The target was an alpha/beta fold family hydrolase from Kangiellaceae.

Target sequence: MTDIVKPLVIFSHGKVSGPKGSRIQALSKIAERMGFEVESLDYRRLPTNERVVKLNNHLANLQRPYILVGTSMGGYVSAVAGIENHPLGMFLISPAIYLDGYAEAELENVKCPVTIVHGWKDDIVPVTNVIKFAQAAGANLHIFDGGHRLREKLSETESCFEQFLRQCFIESSIDMPLKDAVNQ

Starting minibinder, 63 residues: MSKKLRKILEIFELFRNPTRFKFQVTFEEDGEEITLFVYFFKEEDGKLKLLYKVRKKKKKKKK

A model of the two together, with the target as the first chain:
């Protein structure tokens, strides 16, 4: 067996959802088709600070390239952990950033590609919060005509995710394994 | 200038703190997809300058 290390996509779900939600399953299929391995951590019943600790502990034990994907509270968790670690990139869906009770200063000095999708009509996380973060992070920001869940923009979100994964692949110097094992 | 574009640019002028000097914002307005390409560069006195370019594209929906 060749010692090929597959890059990993790590999903962090939102406050009231779980690790096997339909959005995560759809994005997992995209990542797998593009040669990534996927994980979806279970944060249910953990407060926000413990979710950050769980993700940081998980990343500290990894010896492989990884990408963080997070939705809402999971977007905040991914952003905080991503700044403290070295992901290939972060894909953030309606991230719960710059809200009361969240550490604001820790969301600077981002060192990886970031793509954010957000809704103009988001009444939970104001779009201005993510516009501010996008400038701080140098992110690629996509703002759709939708609310916090972006239910009307599923296919657009998936397209952004595929484009983001291609960006991470190009900007990394790591050869990505394909589904076809011919290169073994 | 559209209201959404003006709002985005005003936020960027107010909070000039990039870690990357080139990025983009894409949004929808009046049936168009609008891409704002943002460029920050540092002048010799250390001050940041913001430049931008706008691209408009009509949205297509496949059925």
């Amino acid at each position: 067996m060749t010692d090929i290390v597959k890059p990993l996509v790590i999903f962090s779900h939102g406050k009231v959802s779980g690790p096997k939600g339909s959005r995560i399953q759809a994005l997992s299929k995209i990542a797998e088709r593009m040669g990534f391995e996927v994980e979806s951590l279970d944060y249910r019943r953990l407060p926000t600070n413990e979710r950050v600790v769980k993700l940081n502990n998980h990343l500290a034990n990894l010896q492989r390239p990884y990408i963080l994907v997070g939705t809402s509270m999971g977007g905040y968790v991914s952003a905080v952990a991503g700044i403290e670690n070295h992901p290939l990139g972060m894909f953030l869906i309606s991230p719960a950033i710059y809200l009361d009770g969240y550490a604001e200063a820790e969301l600077e000095n981002v060192k990886c590609p970031v793509t954010i999708v957000h809704g103009w009509k988001d009444d939970i996380v104001p779009v201005t919060n993510v516009i501010k973060f996008a400038q701080a992070a140098g992110a690629n920001l996509h703002i759709f005509d939708g609310g916090h869940r972006l239910r009307e923009k599923l296919s657009e979100t998936e397209s952004c995710f595929e484009q983001f994964l291609r960006q991470c692949f190009i900007e990394s110097s790591i050869d990505m394994p394909l589904k076809d094992a011919v290169n073994q | 200038m559209s209201k959404k574009l003006r709002k985005i640019l005003e936020i960027f002028e107010l909070f000039r703190n990039p870690t990357r000097f080139k990025f983009q914002v894409t949004f929808e307005e009046d049936g168009e997809e609008i891409t704002l390409f943002v460029y920050f560069f540092k002048e010799e006195d250390g001050k940041l300058k913001l430049l931008y370019k706008v691209r408009k594209k009509k949205k297509k929906k496949k059925k």

Nothing was measured in a lab: all structures and effects on binding are a model's predictions.

## Variant 1: F23→W

With F23→W in its first strand, the binder was predicted to bind more weakly than the starting design. Tryptophan is a larger aromatic than phenylalanine, but neither version could be placed reliably on the target, so no contacts explained the difference. The starting design remained the reference, the best design so far and the base for the next edit.

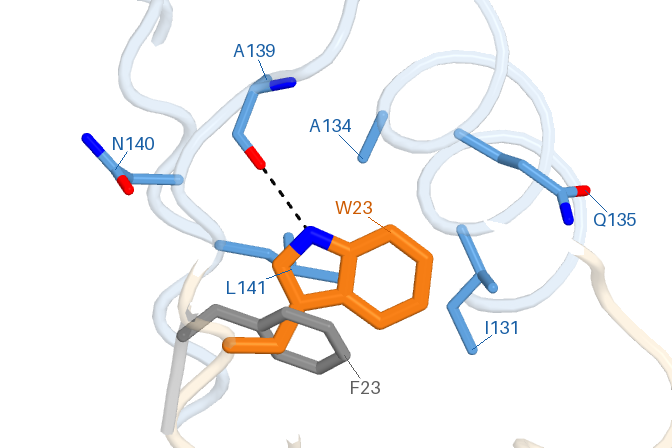
F23→W near target I131, Q135 and L141, with the old binder laid onto the new pose (old side chain gray, new one orange, target residues blue). Here and below, any dashes link polar atoms that lie close in one sampled model; some don't hold up in repeat predictions, and the text doesn't count them.

## Variant 2: F21→K

The loop edit F21→K gave a design predicted to bind far more tightly. With phenylalanine here, the binder had found no convincing position. Now it docked, with K21 lying against target G138 and hydrogen bonding to the backbone of target V110 and A137.

Lysine ends in an amino group that can donate hydrogen bonds to backbone carbonyls, which a phenyl ring cannot do. That probably helped anchor the loop. This variant became the reference.

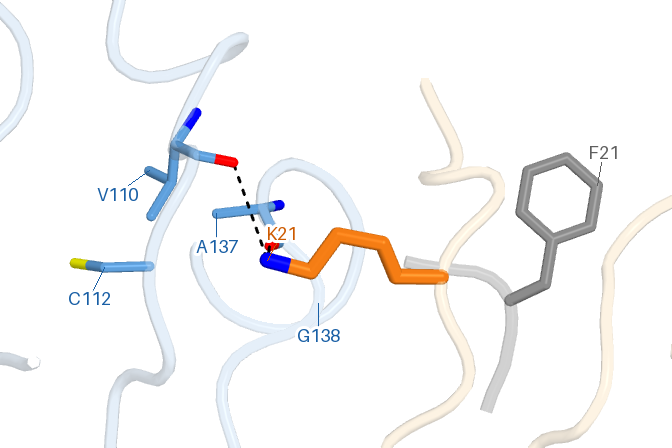
F21→K beside target V110, C112, A137 and G138.

## Variant 3: N17→R + K22→S + F41→T

Predicted binding weakened with N17→R + K22→S + F41→T, and the edits were dropped. In the binder's loop, N17 had hydrogen bonded to target E108, whereas arginine only grazed it despite their opposite charges. Binder position 22 still just brushed target G138, and position 41, in the second strand, had no lasting contact either way.

Elsewhere, binder F12 lost its backbone hydrogen bond to target Q135, and binder Q24 stopped resting against target N140. The cost could not be assigned to any one edit.

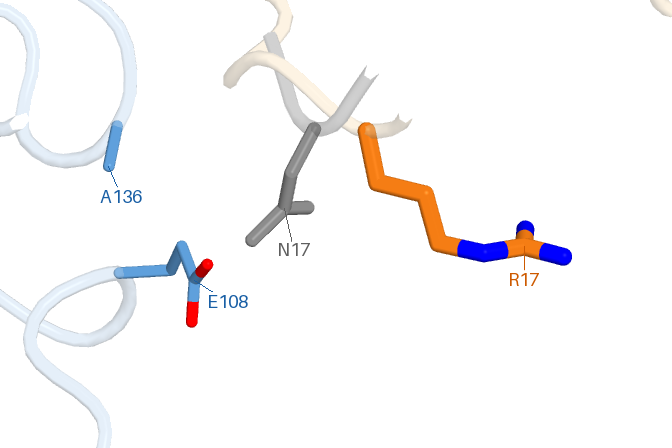
N17→R with target E108 and A136.

## Variant 4: T19→D + K21→F + K53→Q

The variant carrying T19→D + K21→F + K53→Q was predicted to bind far more weakly and was not kept. It no longer docked reliably. In the reference, loop residue T19 had made a backbone-to-backbone hydrogen bond with target Q135 and nestled against target Q135, A137 and G138. Binder K53, in the third strand, had no steady partner.

Undoing the lysine at position 21 was the likeliest cause, given variant 2, although a negative charge at the closely fitted position 19 may also have hurt.

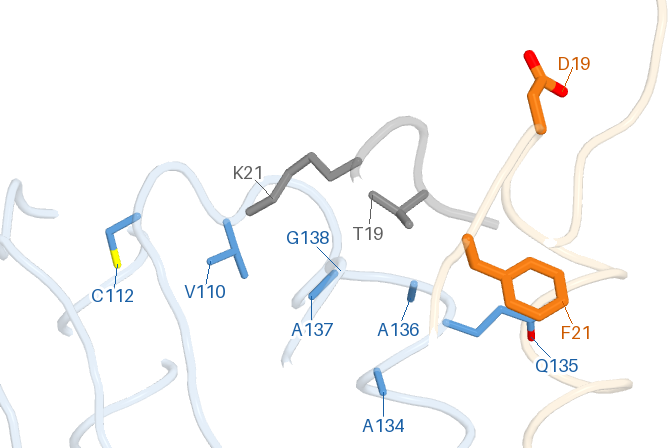
T19→D + K21→F near target V110, Q135, A137 and G138, with the variant laid onto the reference pose.

## Variant 5: K4→I + F12→P + P18→A

K4→I + F12→P + P18→A made predicted binding much weaker, so the reference stood. The variant had no dependable placement. In the reference's helix, K4 had leaned on target W120 and formed a salt bridge with target D145, while F12 lay against target I131 and Q135. Binder P18, in the loop, only skimmed Q135.

Isoleucine cannot form a salt bridge, and proline lacks the backbone NH that a helix needs for its internal hydrogen bonds. Either change could have unsettled this side of the interface.

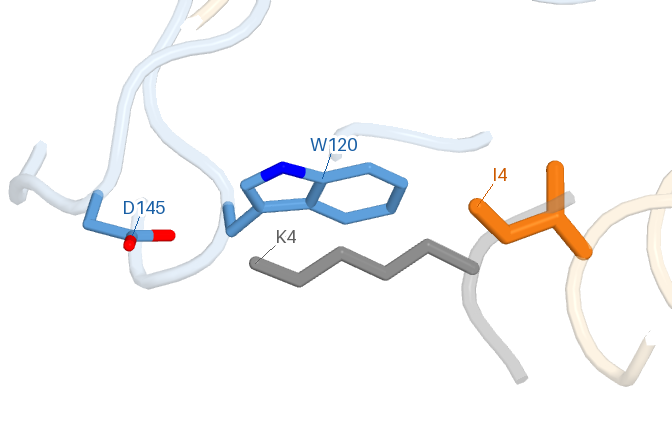
K4→I beside target W120 and D145, with the variant laid onto the reference pose.

## Variant 6: K4→W + F15→E + Q24→M

Combining K4→W + F15→E + Q24→M gave a binder expected to bind far more weakly, and it was set aside. Binder W4 still met target W120 but lost the salt bridge to D145. Further along the helix, F15 had pressed against target K132, and glutamate hardly reached it. A nonpolar contact with the lysine's carbon chain may suit this spot better than an opposite charge.

In the first strand, M24 kept the backbone pairing with target L141 and added one with A139. However, binder I8 came away from target I131, and binder F12 and T19 lost their backbone hydrogen bonds to target Q135.

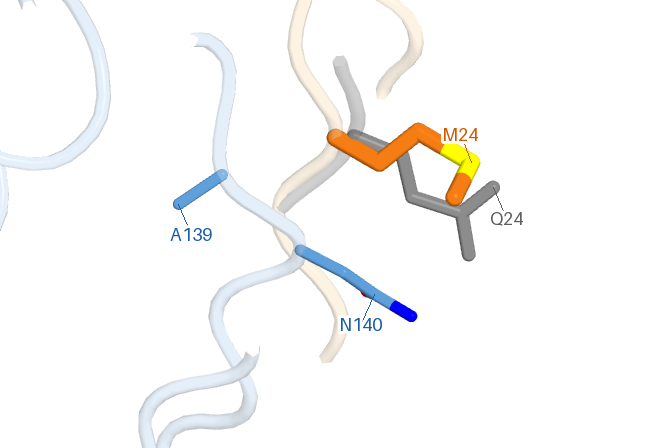
Q24→M next to target A139 and N140.

## Variant 7: K4→R + K7→S + F12→P

After K4→R + K7→S + F12→P, all in the helix, the binder was predicted to bind far more weakly. It could not be docked with confidence, and the reference stayed. Arginine preserved the positive charge that had paired with target D145, and binder K7 had made only glancing contact with target W120, V127 and T128. Suspicion therefore fell on the helix-breaking proline shared with variant 5, though that edit was not tested alone.

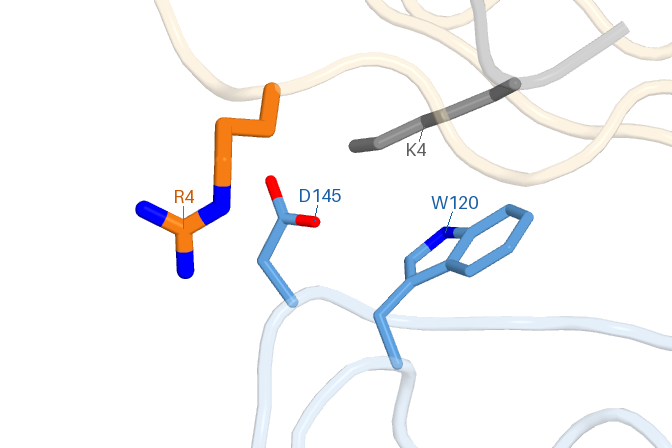
K4→R near target W120 and D145, with the variant overlaid on the reference pose.

## Variant 8: F41→I

On its own, F41→I led to far weaker predicted binding and was not adopted. Neither side chain at this second-strand position held a steady contact with the target, so direct contacts did not explain the drop.

The interface shifted elsewhere. Binder N17, K21 and Q24 gained contacts with target Q135, A137 and A139, respectively. Meanwhile, binder I8 left target I131, and the backbone hydrogen bonds from binder F12 and T19 to target Q135 disappeared. The edit may have changed how the binder's helix sat on its own sheet.

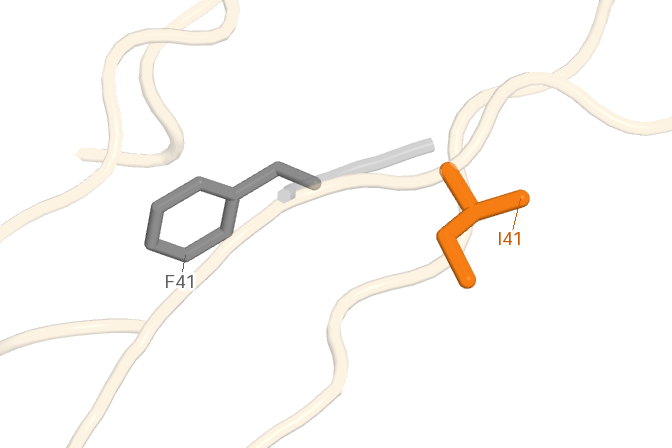
F41→I with the old binder laid onto the new pose and no target residue close enough to draw.

## Variant 9: F12→N + N17→M + F23→V

The model predicted weaker binding for F12→N + N17→M + F23→V, leaving the reference in place. Binder N12 hydrogen bonded to target Q135 but gave up the nonpolar contact with I131. Binder M17 traded the bond to target E108 for contacts with Q135 and A136.

In the first strand, the F23 ring had covered target A134, Q135, G138 and A139, while the smaller valine reached only A134 and Q135. Binder T19 also lost its backbone bond to Q135. The new contacts apparently did not make up for these losses.

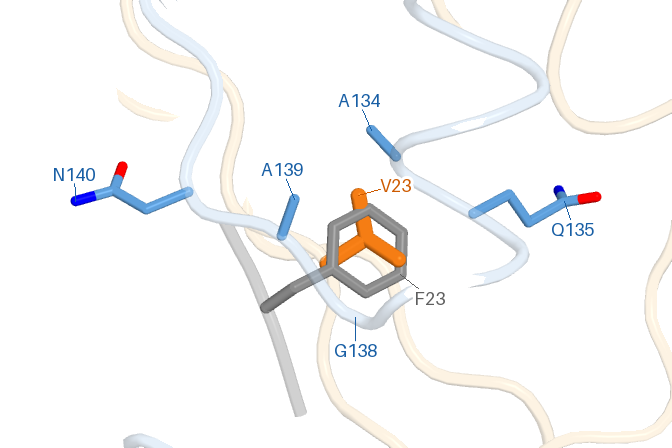
F23→V among target A134, Q135, G138, A139 and N140.

## Variant 10: K4→I + F12→Y + F15→I

With K4→I + F12→Y + F15→I in the helix, the design was predicted to bind much more weakly and was discarded. No reliable complex emerged. Isoleucine at position 4 removed the charge facing target D145, and tyrosine added a hydroxyl to the ring that had rested on target I131 and Q135. At position 15, a shorter, beta-branched side chain replaced the ring against target K132. Any of these could have contributed.

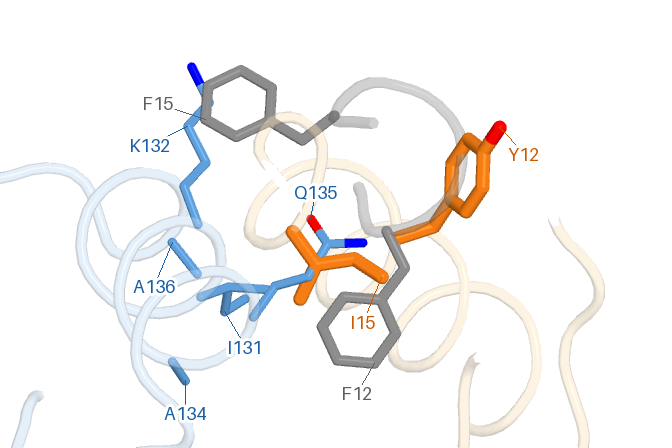
F12→Y + F15→I near target I131, K132 and Q135, with the variant laid onto the reference pose.

## Variant 11: F12→L + F15→L + F41→I

With F12→L + F15→L + F41→I, the design was predicted to bind more tightly and became the reference. Binder L12 kept the contact with target I131 while letting go of Q135, and L15 stayed against target K132. Binder I41 just reached target Q135. Binder Q24 gained a backbone pairing with target A139, although T19 and F23 lost some of their contacts.

Leucine is nonpolar and well suited to helices, which may explain the gain. Notably, F41→I had been very costly alone. Its effect may depend on the helix side chains, or the leucines may simply have outweighed it.

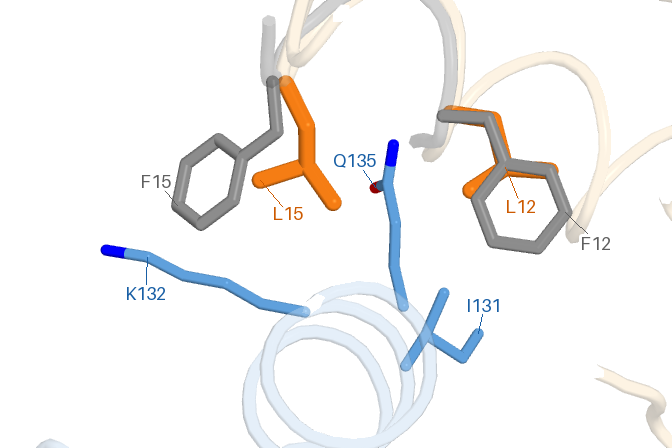
F12→L + F15→L facing target I131, K132 and Q135.

## Variant 12: K21→L + Q24→R + T26→Y

Far weaker binding was predicted for K21→L + Q24→R + T26→Y, and none of these edits was retained. The binder lost its well-defined placement. Leucine could not reproduce the hydrogen bond from K21 to the backbone of target V110, consistent with the results for phenylalanine there.

In the reference, binder Q24 and T26 had paired backbone to backbone with target A139, L141 and I143, with their side chains against N140 and H142. Bulkier replacements might have disturbed that pairing as well.

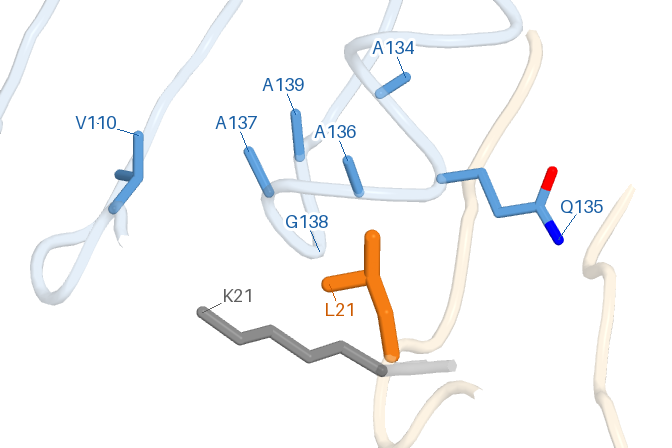
K21→L near target V110, A137 and G138, with the variant overlaid on the reference pose.

## Variant 13: R16→G + V25→I + F40→E

R16→G + V25→I + F40→E tightened predicted binding, and all three edits passed into the new reference. In the first strand, V25 had rested on target L141 and I143. Isoleucine, one carbon larger, kept both and also reached target I131.

Fuller coverage of this nonpolar patch was a plausible reason for the gain. Binder positions 16, in the loop, and 40, in the second strand, had no stable target contact before or after, but indirect contributions could not be excluded.

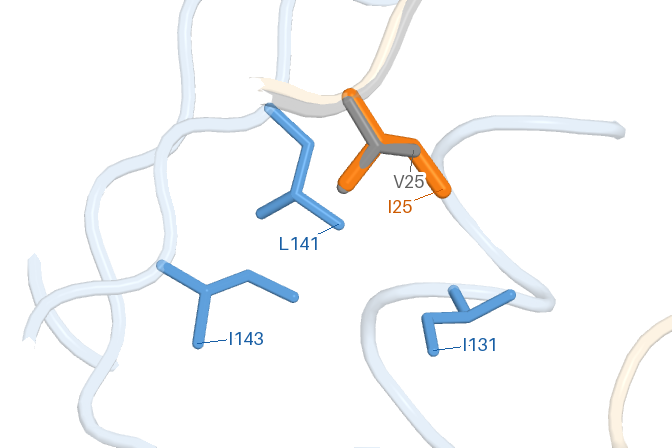
V25→I with target I131, L141 and I143.

## Variant 14: N17→E

The loop edit N17→E left predicted binding about the same, and the reference was kept. By this stage, binder N17 was hydrogen bonding through its backbone to target Q135, and glutamate did likewise. A bond made by the backbone can often survive a change of side chain. Binder I41 also settled against Q135, with no evident benefit.

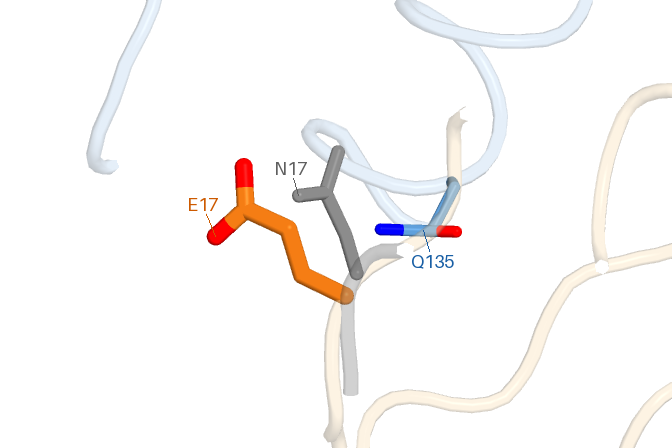
N17→E beside target Q135.

## Variant 15: N17→E + K22→P + K49→V

A binder with N17→E + K22→P + K49→V was predicted to bind about as tightly as the reference and did not replace it. Binder E17 again held the backbone bond to target Q135. Proline at loop position 22 only brushed target G138, as lysine had, and position 49 in the third strand stayed out of the interface. Binder K21 lost a hydrogen bond to the backbone of target A136 without a clear net cost.

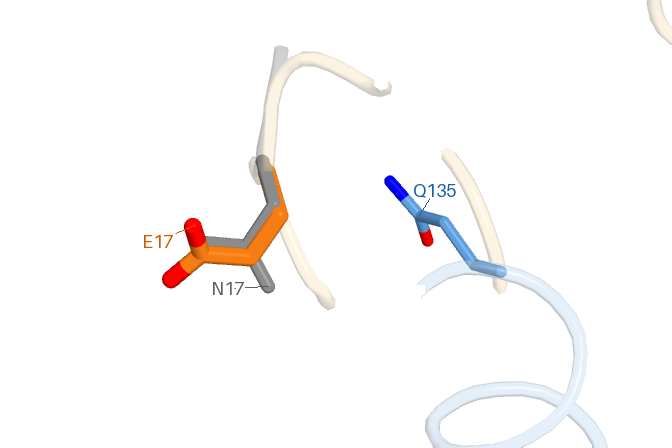
The N17→E edit of this variant, with target Q135.

## Variant 16: K22→P + E43→M + K56→R

Predicted binding was essentially unchanged by K22→P + E43→M + K56→R, so the edits were not carried forward. Binder position 22 remained at the fringe of target G138. Positions 43 and 56, in the second and third strands, had no persistent target contact with either side chain, which fit the neutral result.

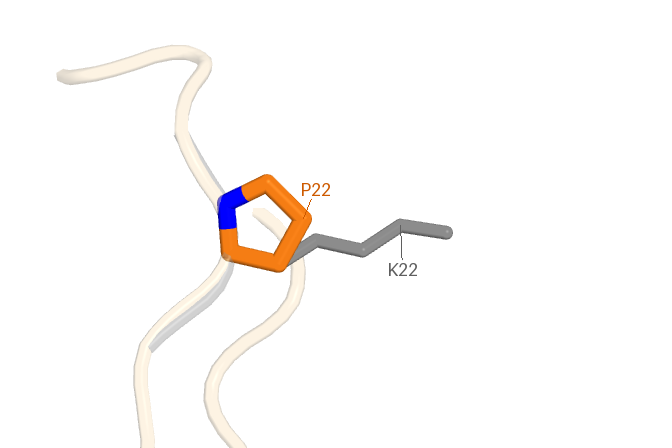
K22→P, with no target residue near enough to draw.

## Variant 17: L14→D

The helix edit L14→D made little difference to predicted binding, and the reference stood. Neither leucine nor aspartate engaged the target steadily. Adjacent helix residues point in different directions, which probably let position 14 take a charge even though its neighbor L15 lay against target K132.

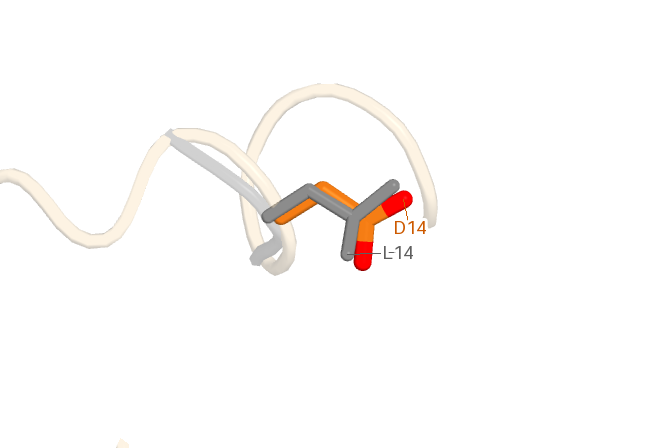
L14→D, with no target residue within drawing range.

## The final design and what the predictions favor

The best design overall was variant 13, which carried F12→L + F15→L + R16→G + F21→K + V25→I + F40→E + F41→I. It was predicted to bind far more tightly than the starting design, with a confidently modelled interface.

Final sequence: MSKKLRKILEILELLGNPTRKKFQITFEEDGEEITLFVYEIKEEDGKLKLLYKVRKKKKKKKK

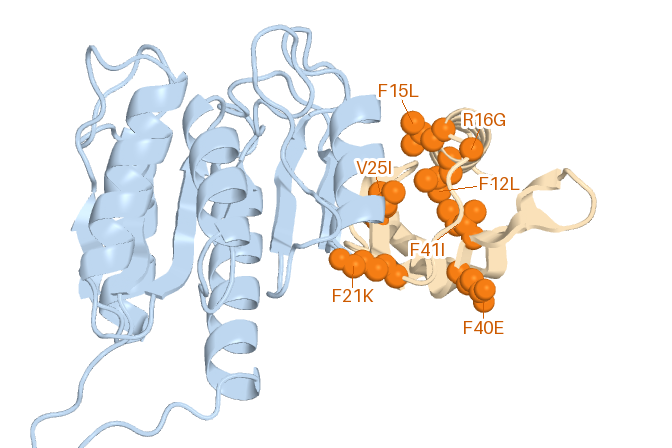
The whole final complex, with the target pale blue, the binder pale orange and side chains that differ from the start as orange spheres.

The predictions favored a binder that met this target with a loop, a strand and a helix. In the loop, the clearest preference was for lysine at position 21, donating hydrogen bonds to the target backbone at V110 and A136. In the strand, binder Q24 and T26 paired with the target backbone from A139 to I143. Nonpolar side chains supported that pairing, with binder F23 over target A134, Q135 and G138, and binder I25 on target I131, L141 and I143.

In the helix, the favored design placed a positive K4 by target D145 and W120, with binder K7 and I8 also against W120. Aliphatic I11, L12 and L15 covered target T128, I131 and K132. Most of these preferences came from grouped edits or from contacts alone, so they were less certain than the one at position 21.

The predictions argued against a nonpolar residue at binder position 21 and tryptophan at 23, and against combinations that put proline in the helix, removed the charge at 4, shrank F23 or enlarged positions 24 and 26 together. Peripheral positions such as 14, 22, 43, 49 and 56 tolerated some changes. Position 41, however, showed that a residue with little target contact could still matter, and was best judged together with the edits accompanying it.